Side-chain replacements in a minibinder against a YwpF-like protein

The target is a YwpF-like family protein from Bacillaceae.

Target sequence: MKTFRLVSLMVLHQDEQPSRIEEIPLMDGLIINQEDGENSWIVEAFIEKSYKPIFEKAKQANTKLNLQVTISKKSNDPASLLGEVKIIKEMDNSVSVLLEGNLVPSRLNMAEIVLTDLIQQGLQGEGLLAEFKNRLQEKKKPIQN

Starting binder sequence: DYKRELYRIKDDNGKVVGFLLILYADDGKNAIFIKEGKKSEVLEDLSEEQVKEILKKYPNIELDKQ

Backbone model:
Amino acid sequence: MKTFRLVSLMVLHQDEQPSRIEEIPLMDGLIINQEDGENSWIVEAFIEKSYKPIFEKAKQANTKLNLQVTISKKSNDPASLLGEVKIIKEMDNSVSVLLEGNLVPSRLNMAEIVLTDLIQQGLQGEGLLAEFKNRLQEKKKPIQN
Amino acid sequence: DYKRELYRIKDDNGKVVGFLLILYADDGKNAIFIKEGKKSEVLEDLSEEQVKEILKKYPNIELDKQ
């Protein structure tokens, strides 16, 4: 078992057109590599109470959340996690959320999302490839509307 | 105030084999996530006394001050 500081948490809303990334400001965060041979990770996020509905909806529906997490340093590349909400504990003005899931490099997941979006816009051939490359270079920066 | 405790579960050889993550709530309805190998358990609506009794079932634990 290895423990790390969770320094950034984002939720990818794939049920929206286009997909929307929402940053969840962390009051504190912990991420745990179980080292169980299953690539299982635990995320605990201490967040403002206003963000509780995102996690409660997923827990009630028994659906996984598509998360982007940054570990140890904000300058590190984000990783993706399909997280199952295990515990939600409410406090006066805050909530602690505990999730379990598998951690994968974020770049691959974002590539699939971008490609799907461009195909849905009707892009083909060289136009699709050019815009795909352009959009992936932008994904090293925060997404802006 | 931040209210989380992480305990490492050790076997008789001192090897880490799991963990307990305790989430303390302001209403006194606390939760424990227990992971041992591939098995996990969620215990909710626990008083502080019930948390202490559950911890007594694990004689080889070490508080992780992360």

All structures and outcomes here are predicted by computation, and none has been measured in an experiment.

In the first trial, the modeled complex suggests that Phe33Leu greatly loosens binding versus the starting design, which is the incumbent, or best design so far. On the binder's third strand, Phe33 rests against target Ile42, Lys86 and Leu98. With leucine, no reliable binding arrangement emerges, so a smaller hydrophobic side chain may fill this space too poorly.

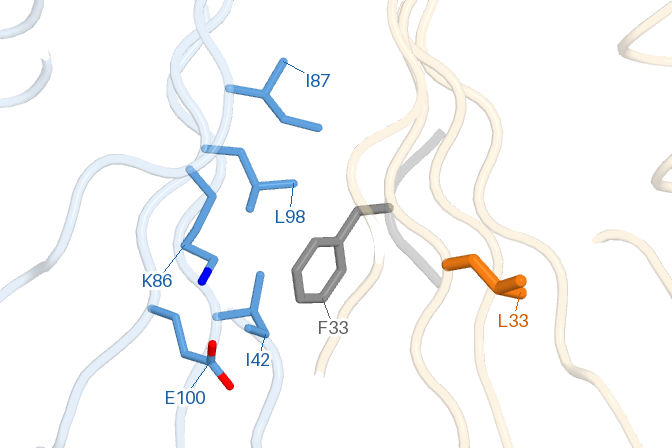
Phe33Leu, overlaid on the earlier pose, with the old side chain gray, the new one orange, and target residues including Ile42, Lys86 and Leu98 blue. Only one of the repeated predictions is pictured each time, with dashes for its possible hydrogen bonds; the text follows the consensus of the predictions, so the two can differ.

The Leu6Asn + Tyr24Glu variant is predicted to engage the target far less strongly than the incumbent. The binder's first-strand Leu6 contacts target Ile32, while its loop residue Tyr24 grazes target Met91. The variant cannot be placed with confidence. Both replacements remove nonpolar surface, and either could be responsible.

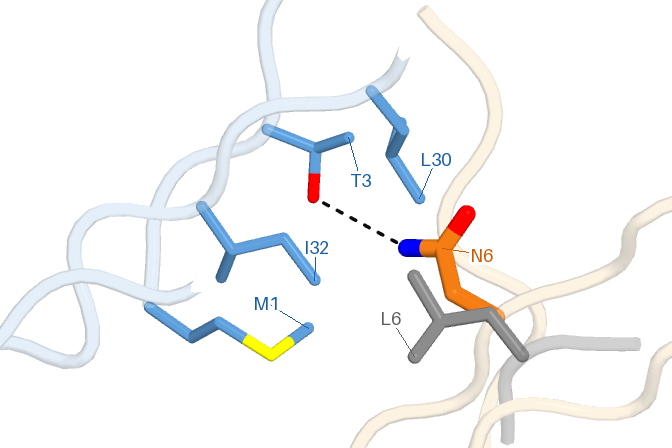
Leu6Asn beside target Met1, Thr3, Leu30 and Ile32.

Versus the incumbent, the Phe33His variant is predicted to be the weaker binder. Histidine keeps target Lys86 and Leu98 and adds Ile87, but loses Ile42, and contacts elsewhere slip. Taken with the leucine result, this suggests that the position prefers a ring that is both large and nonpolar.

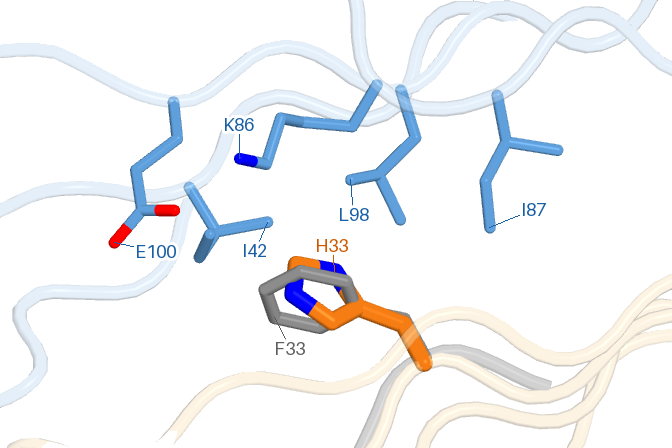
Phe33His among target Ile42, Lys86, Ile87 and Leu98.

If Leu21Lys + Val42Phe goes ahead, the incumbent is expected to be outperformed as a binder. On the second strand, Lys21 retains leucine's contacts with target Glu44 and Leu98 and adds a salt bridge to that glutamate. On the fourth, Phe42 reaches target Lys86 as well as the Ile87 that valine touches. Binder Arg4 also moves from target Leu30 toward Asp28, Phe46 and Met91. This trial alone cannot divide the credit, and both replacements carry forward.

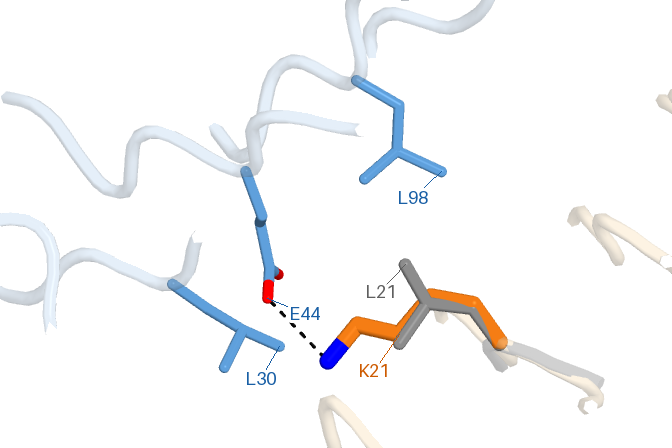
Leu21Lys beside target Leu30, Glu44 and Leu98.

Leu6Ile + Phe42Arg appears highly detrimental to predicted binding. In the new incumbent, binder Leu6 only brushes target Thr3, Leu30 and Ile32, while Phe42 lies against target Lys86 and Ile87. The variant has no dependable pose. A positive charge near that lysine may be unfavorable, though the branching of isoleucine could also matter.

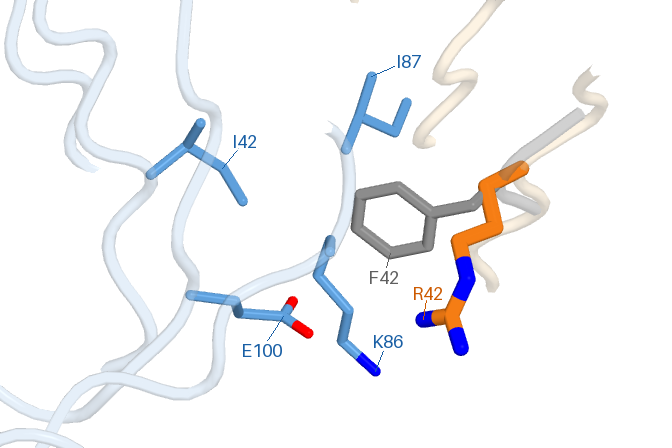
Phe42Arg, overlaid on the earlier pose, near target Ile42, Lys86, Ile87 and Glu100.

Modeling suggests that Leu6Lys + Lys29Phe sharply loosens binding versus the incumbent. The binder's loop residue Lys29 hydrogen-bonds to target Lys89 through its backbone, which phenylalanine could in principle also do. Binder Lys6 would bring charge toward target Leu30 and Ile32, a plausible cost, but there is no trustworthy complex to confirm it.

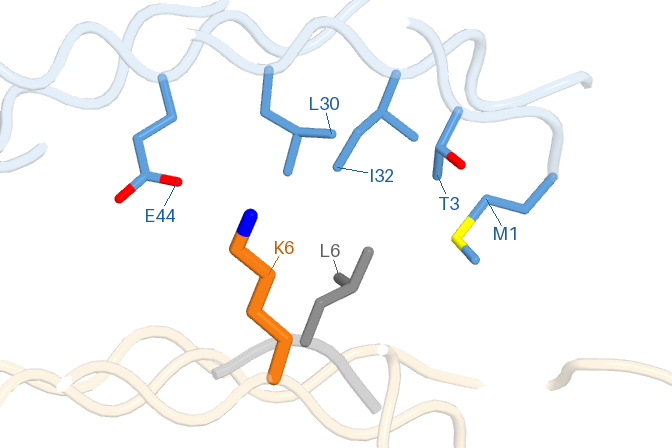
Leu6Lys, overlaid on the earlier pose, near target Thr3, Leu30 and Ile32.

The Phe19Trp + Phe42Arg variant is computed to engage the target much less strongly than the incumbent. Second-strand Phe19 touches target Met1, Ile32 and Gln34, whereas tryptophan touches Met1 and Thr3. The binder shifts, and its Arg42 leaves target Lys86 and Ile87 for salt bridges with Asp36 and Glu100. New salt bridges apparently need not make up for disturbed packing.

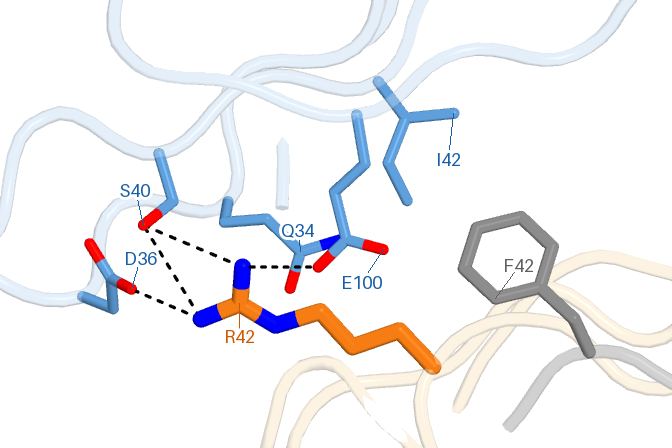
Phe42Arg near target Gln34, Asp36, Ser40 and Glu100, with the old binder overlaid on the new pose.

Versus the incumbent, Leu23Lys + Phe33Leu is predicted to give a far weaker binder. Second-strand Leu23 sits against target Lys89, Ser96 and Leu98, and Phe33 against target Ile42. No convincing pose remains. Lysine might repel target Lys89, but Phe33Leu is already damaging alone in the starting design and could account for the loss.

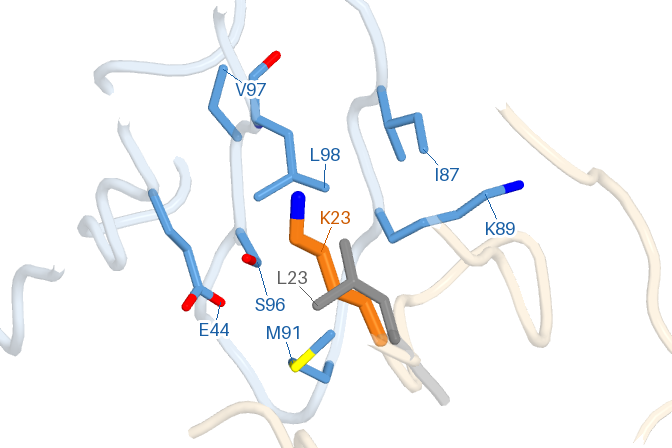
Leu23Lys, overlaid on the earlier pose, near target Lys89, Ser96 and Leu98.

If Arg4Tyr goes ahead, the incumbent is expected to remain much the better binder. First-strand Arg4 forms salt bridges with target Asp28 and Glu44 while lying against Phe46 and Met91. Tyrosine leaves the binder's placement uncertain, probably because a neutral ring cannot balance those acidic side chains.

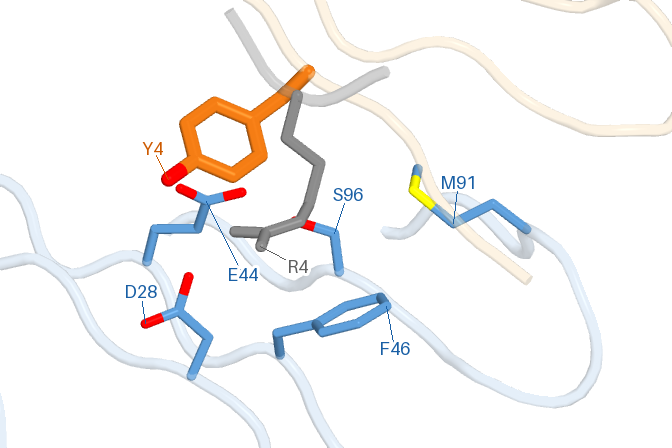
Arg4Tyr, overlaid on the earlier pose, near target Asp28, Glu44, Phe46 and Met91.

Lys21Leu appears roughly inconsequential for predicted binding. The restored leucine still touches target Glu44 but gives up the salt bridge and the Leu98 contact. The pose shifts, with binder Arg4 returning to target Leu30. Since this variant differs from the start only by Val42Phe, that replacement probably supplies most of the earlier gain. The incumbent keeps Lys21.

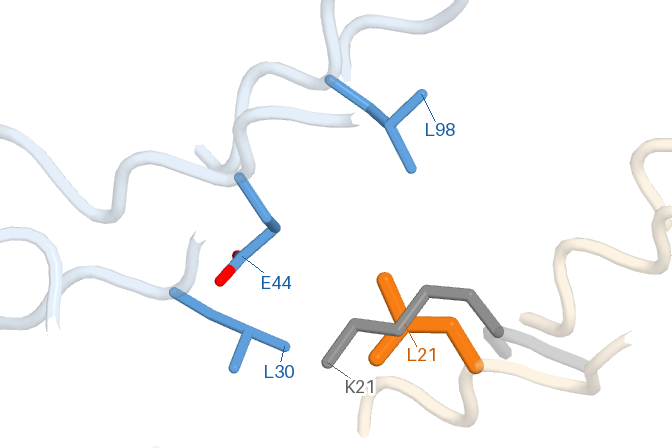
Lys21Leu beside target Leu30, Glu44 and Leu98.

The modeled complex suggests that Leu6Lys + Leu23Met greatly loosens binding versus the incumbent. Binder Met23 keeps leucine's partners and adds target Ile87 and Met91, while Lys6 only skims target Leu30. Elsewhere, binder Arg8 loses target Met1, and binder Lys21 loses target Leu98. These contacts do not readily explain so large a drop, though charge near a nonpolar patch is again a suspect.

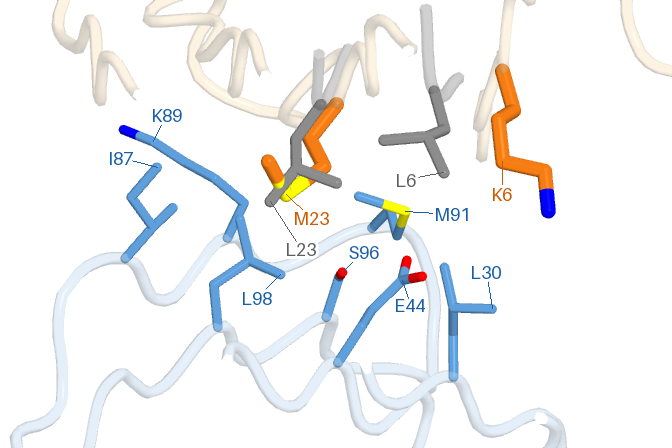
Leu6Lys + Leu23Met with target Leu30, Ile87, Lys89, Met91 and Leu98.

The Arg4Phe variant is predicted to engage the target far less strongly than the incumbent. Phenylalanine cannot reproduce arginine's salt bridges to target Asp28 and Glu44, and no reliable complex results. Both aromatic replacements point to a need for positive charge here, despite the nearby target Phe46.

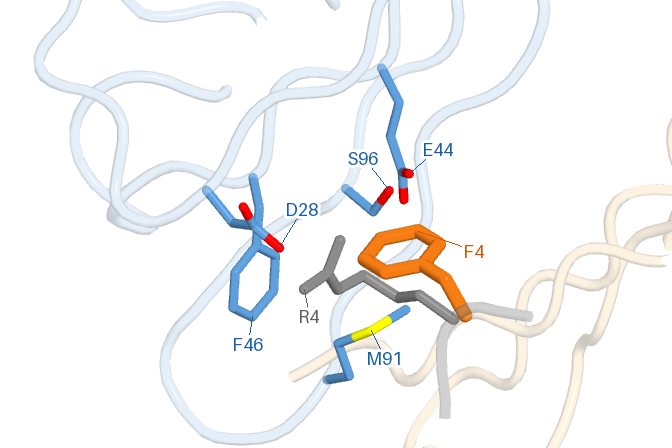
Arg4Phe, overlaid on the earlier pose, near target Asp28, Glu44 and Phe46.

Versus the incumbent, Asp26Lys + Ile32Gln is expected to bind much more weakly. The binder's loop residue Asp26 lies near target Asp92, so reversing its charge might seem helpful. Yet it also touches target Met91 and hydrogen-bonds to the backbone of Glu90 and Asp92. The binder's third-strand Ile32 merely grazes target Ile87. With the variant's pose unresolved, disrupted loop bonding is only one possible cause.

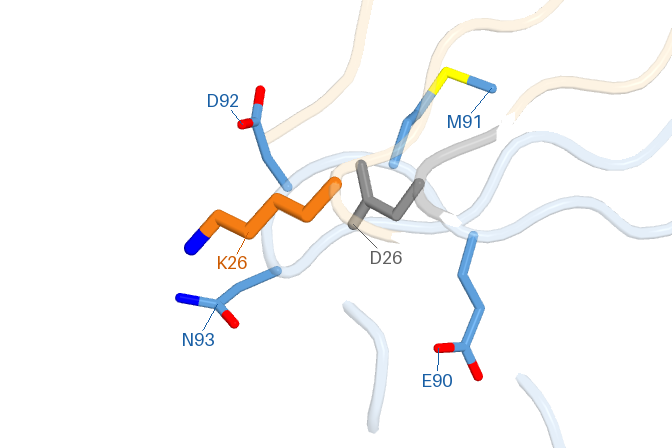
Asp26Lys, overlaid on the earlier pose, near target Glu90, Met91 and Asp92.

If Arg8Ala + Ala31Glu goes ahead, the incumbent is predicted to stay the better binder by far. First-strand Arg8 contacts target Met1, and third-strand Ala31 fits against target Ile87 and Lys89. The variant finds no dependable placement. Glutamate may be too bulky or polar for alanine's spot, or the shortened arginine may be to blame.

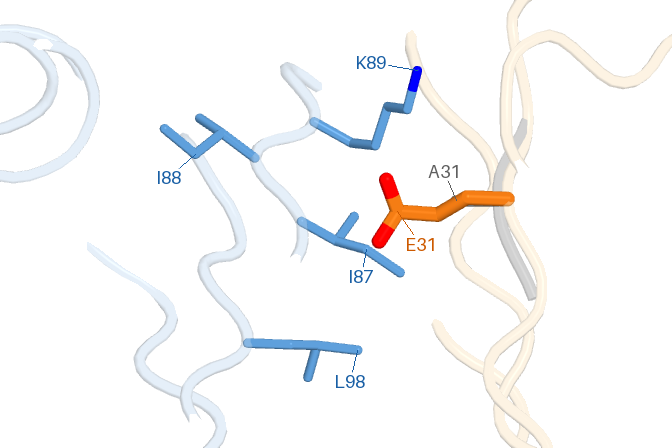
Ala31Glu, overlaid on the earlier pose, near target Ile87, Lys89 and Leu98.

Tyr2Ile + Arg4Tyr appears severely detrimental to modeled binding. In the incumbent, loop residue Tyr2 leans on target Met91 and Asp92, and Arg4 pairs with target Asp28 and Glu44. As with Arg4Tyr alone, the pose is uncertain, so isoleucine offers no evident rescue.

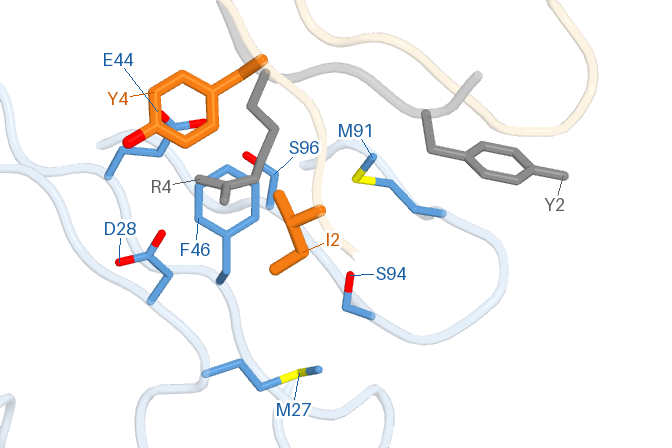
Tyr2Ile + Arg4Tyr with target Asp28, Glu44, Phe46 and Met91.

The modeled complex suggests that Phe19Leu tightens binding versus the incumbent. Leucine keeps target Met1 and Ile32 and trades Gln34 for Thr3. Binder Leu6 now settles against target Leu30, and binder Arg8 exchanges target Met1 for a hydrogen bond to Thr3, although binder Lys35 loses a salt bridge to target Asp36. The smaller side chain may let neighboring residues seat more closely. This replacement carries forward.

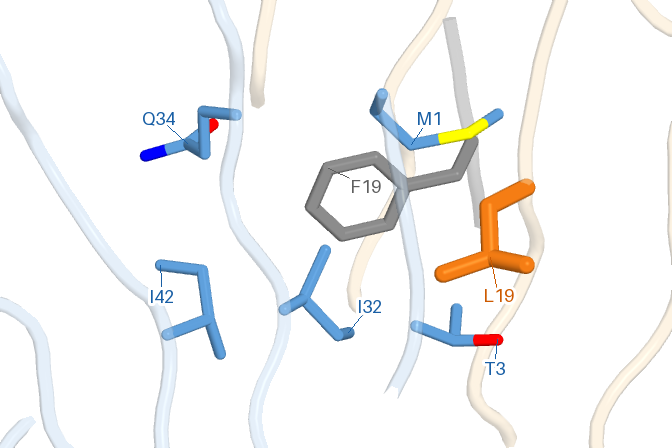
Phe19Leu among target Met1, Thr3, Ile32 and Gln34.

The best design overall is Phe19Leu + Leu21Lys + Val42Phe, which is predicted to bind far better than the start and has a confidently modeled interface.

Final binder sequence: DYKRELYRIKDDNGKVVGLLKILYADDGKNAIFIKEGKKSEFLEDLSEEQVKEILKKYPNIELDKQ

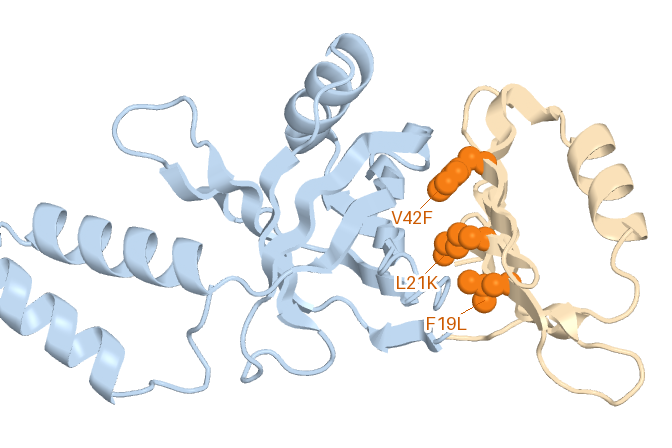
The final complex, with the target pale blue, the binder pale orange, and the side chains changed by Phe19Leu + Leu21Lys + Val42Phe as orange spheres.

For this target, the predictions favor nonpolar packing along the binder's strands, flanked by specific polar contacts. They favor phenylalanine at binder positions 33 and 42, which together cover target Ile42, Lys86, Ile87 and Leu98, and leucine at 19 against target Met1, Thr3 and Ile32. Arginine suits position 4, where it pairs with target Asp28 and Glu44. Position 21 accepts lysine or leucine about equally.

The clearest things to avoid in the binder are an aromatic ring in place of Arg4 and a smaller or more polar side chain in place of Phe33. The predictions also favor keeping binder Leu6, Leu23, Asp26 and Ala31 and avoiding arginine at 42, though more tentatively, because those replacements occur only alongside others.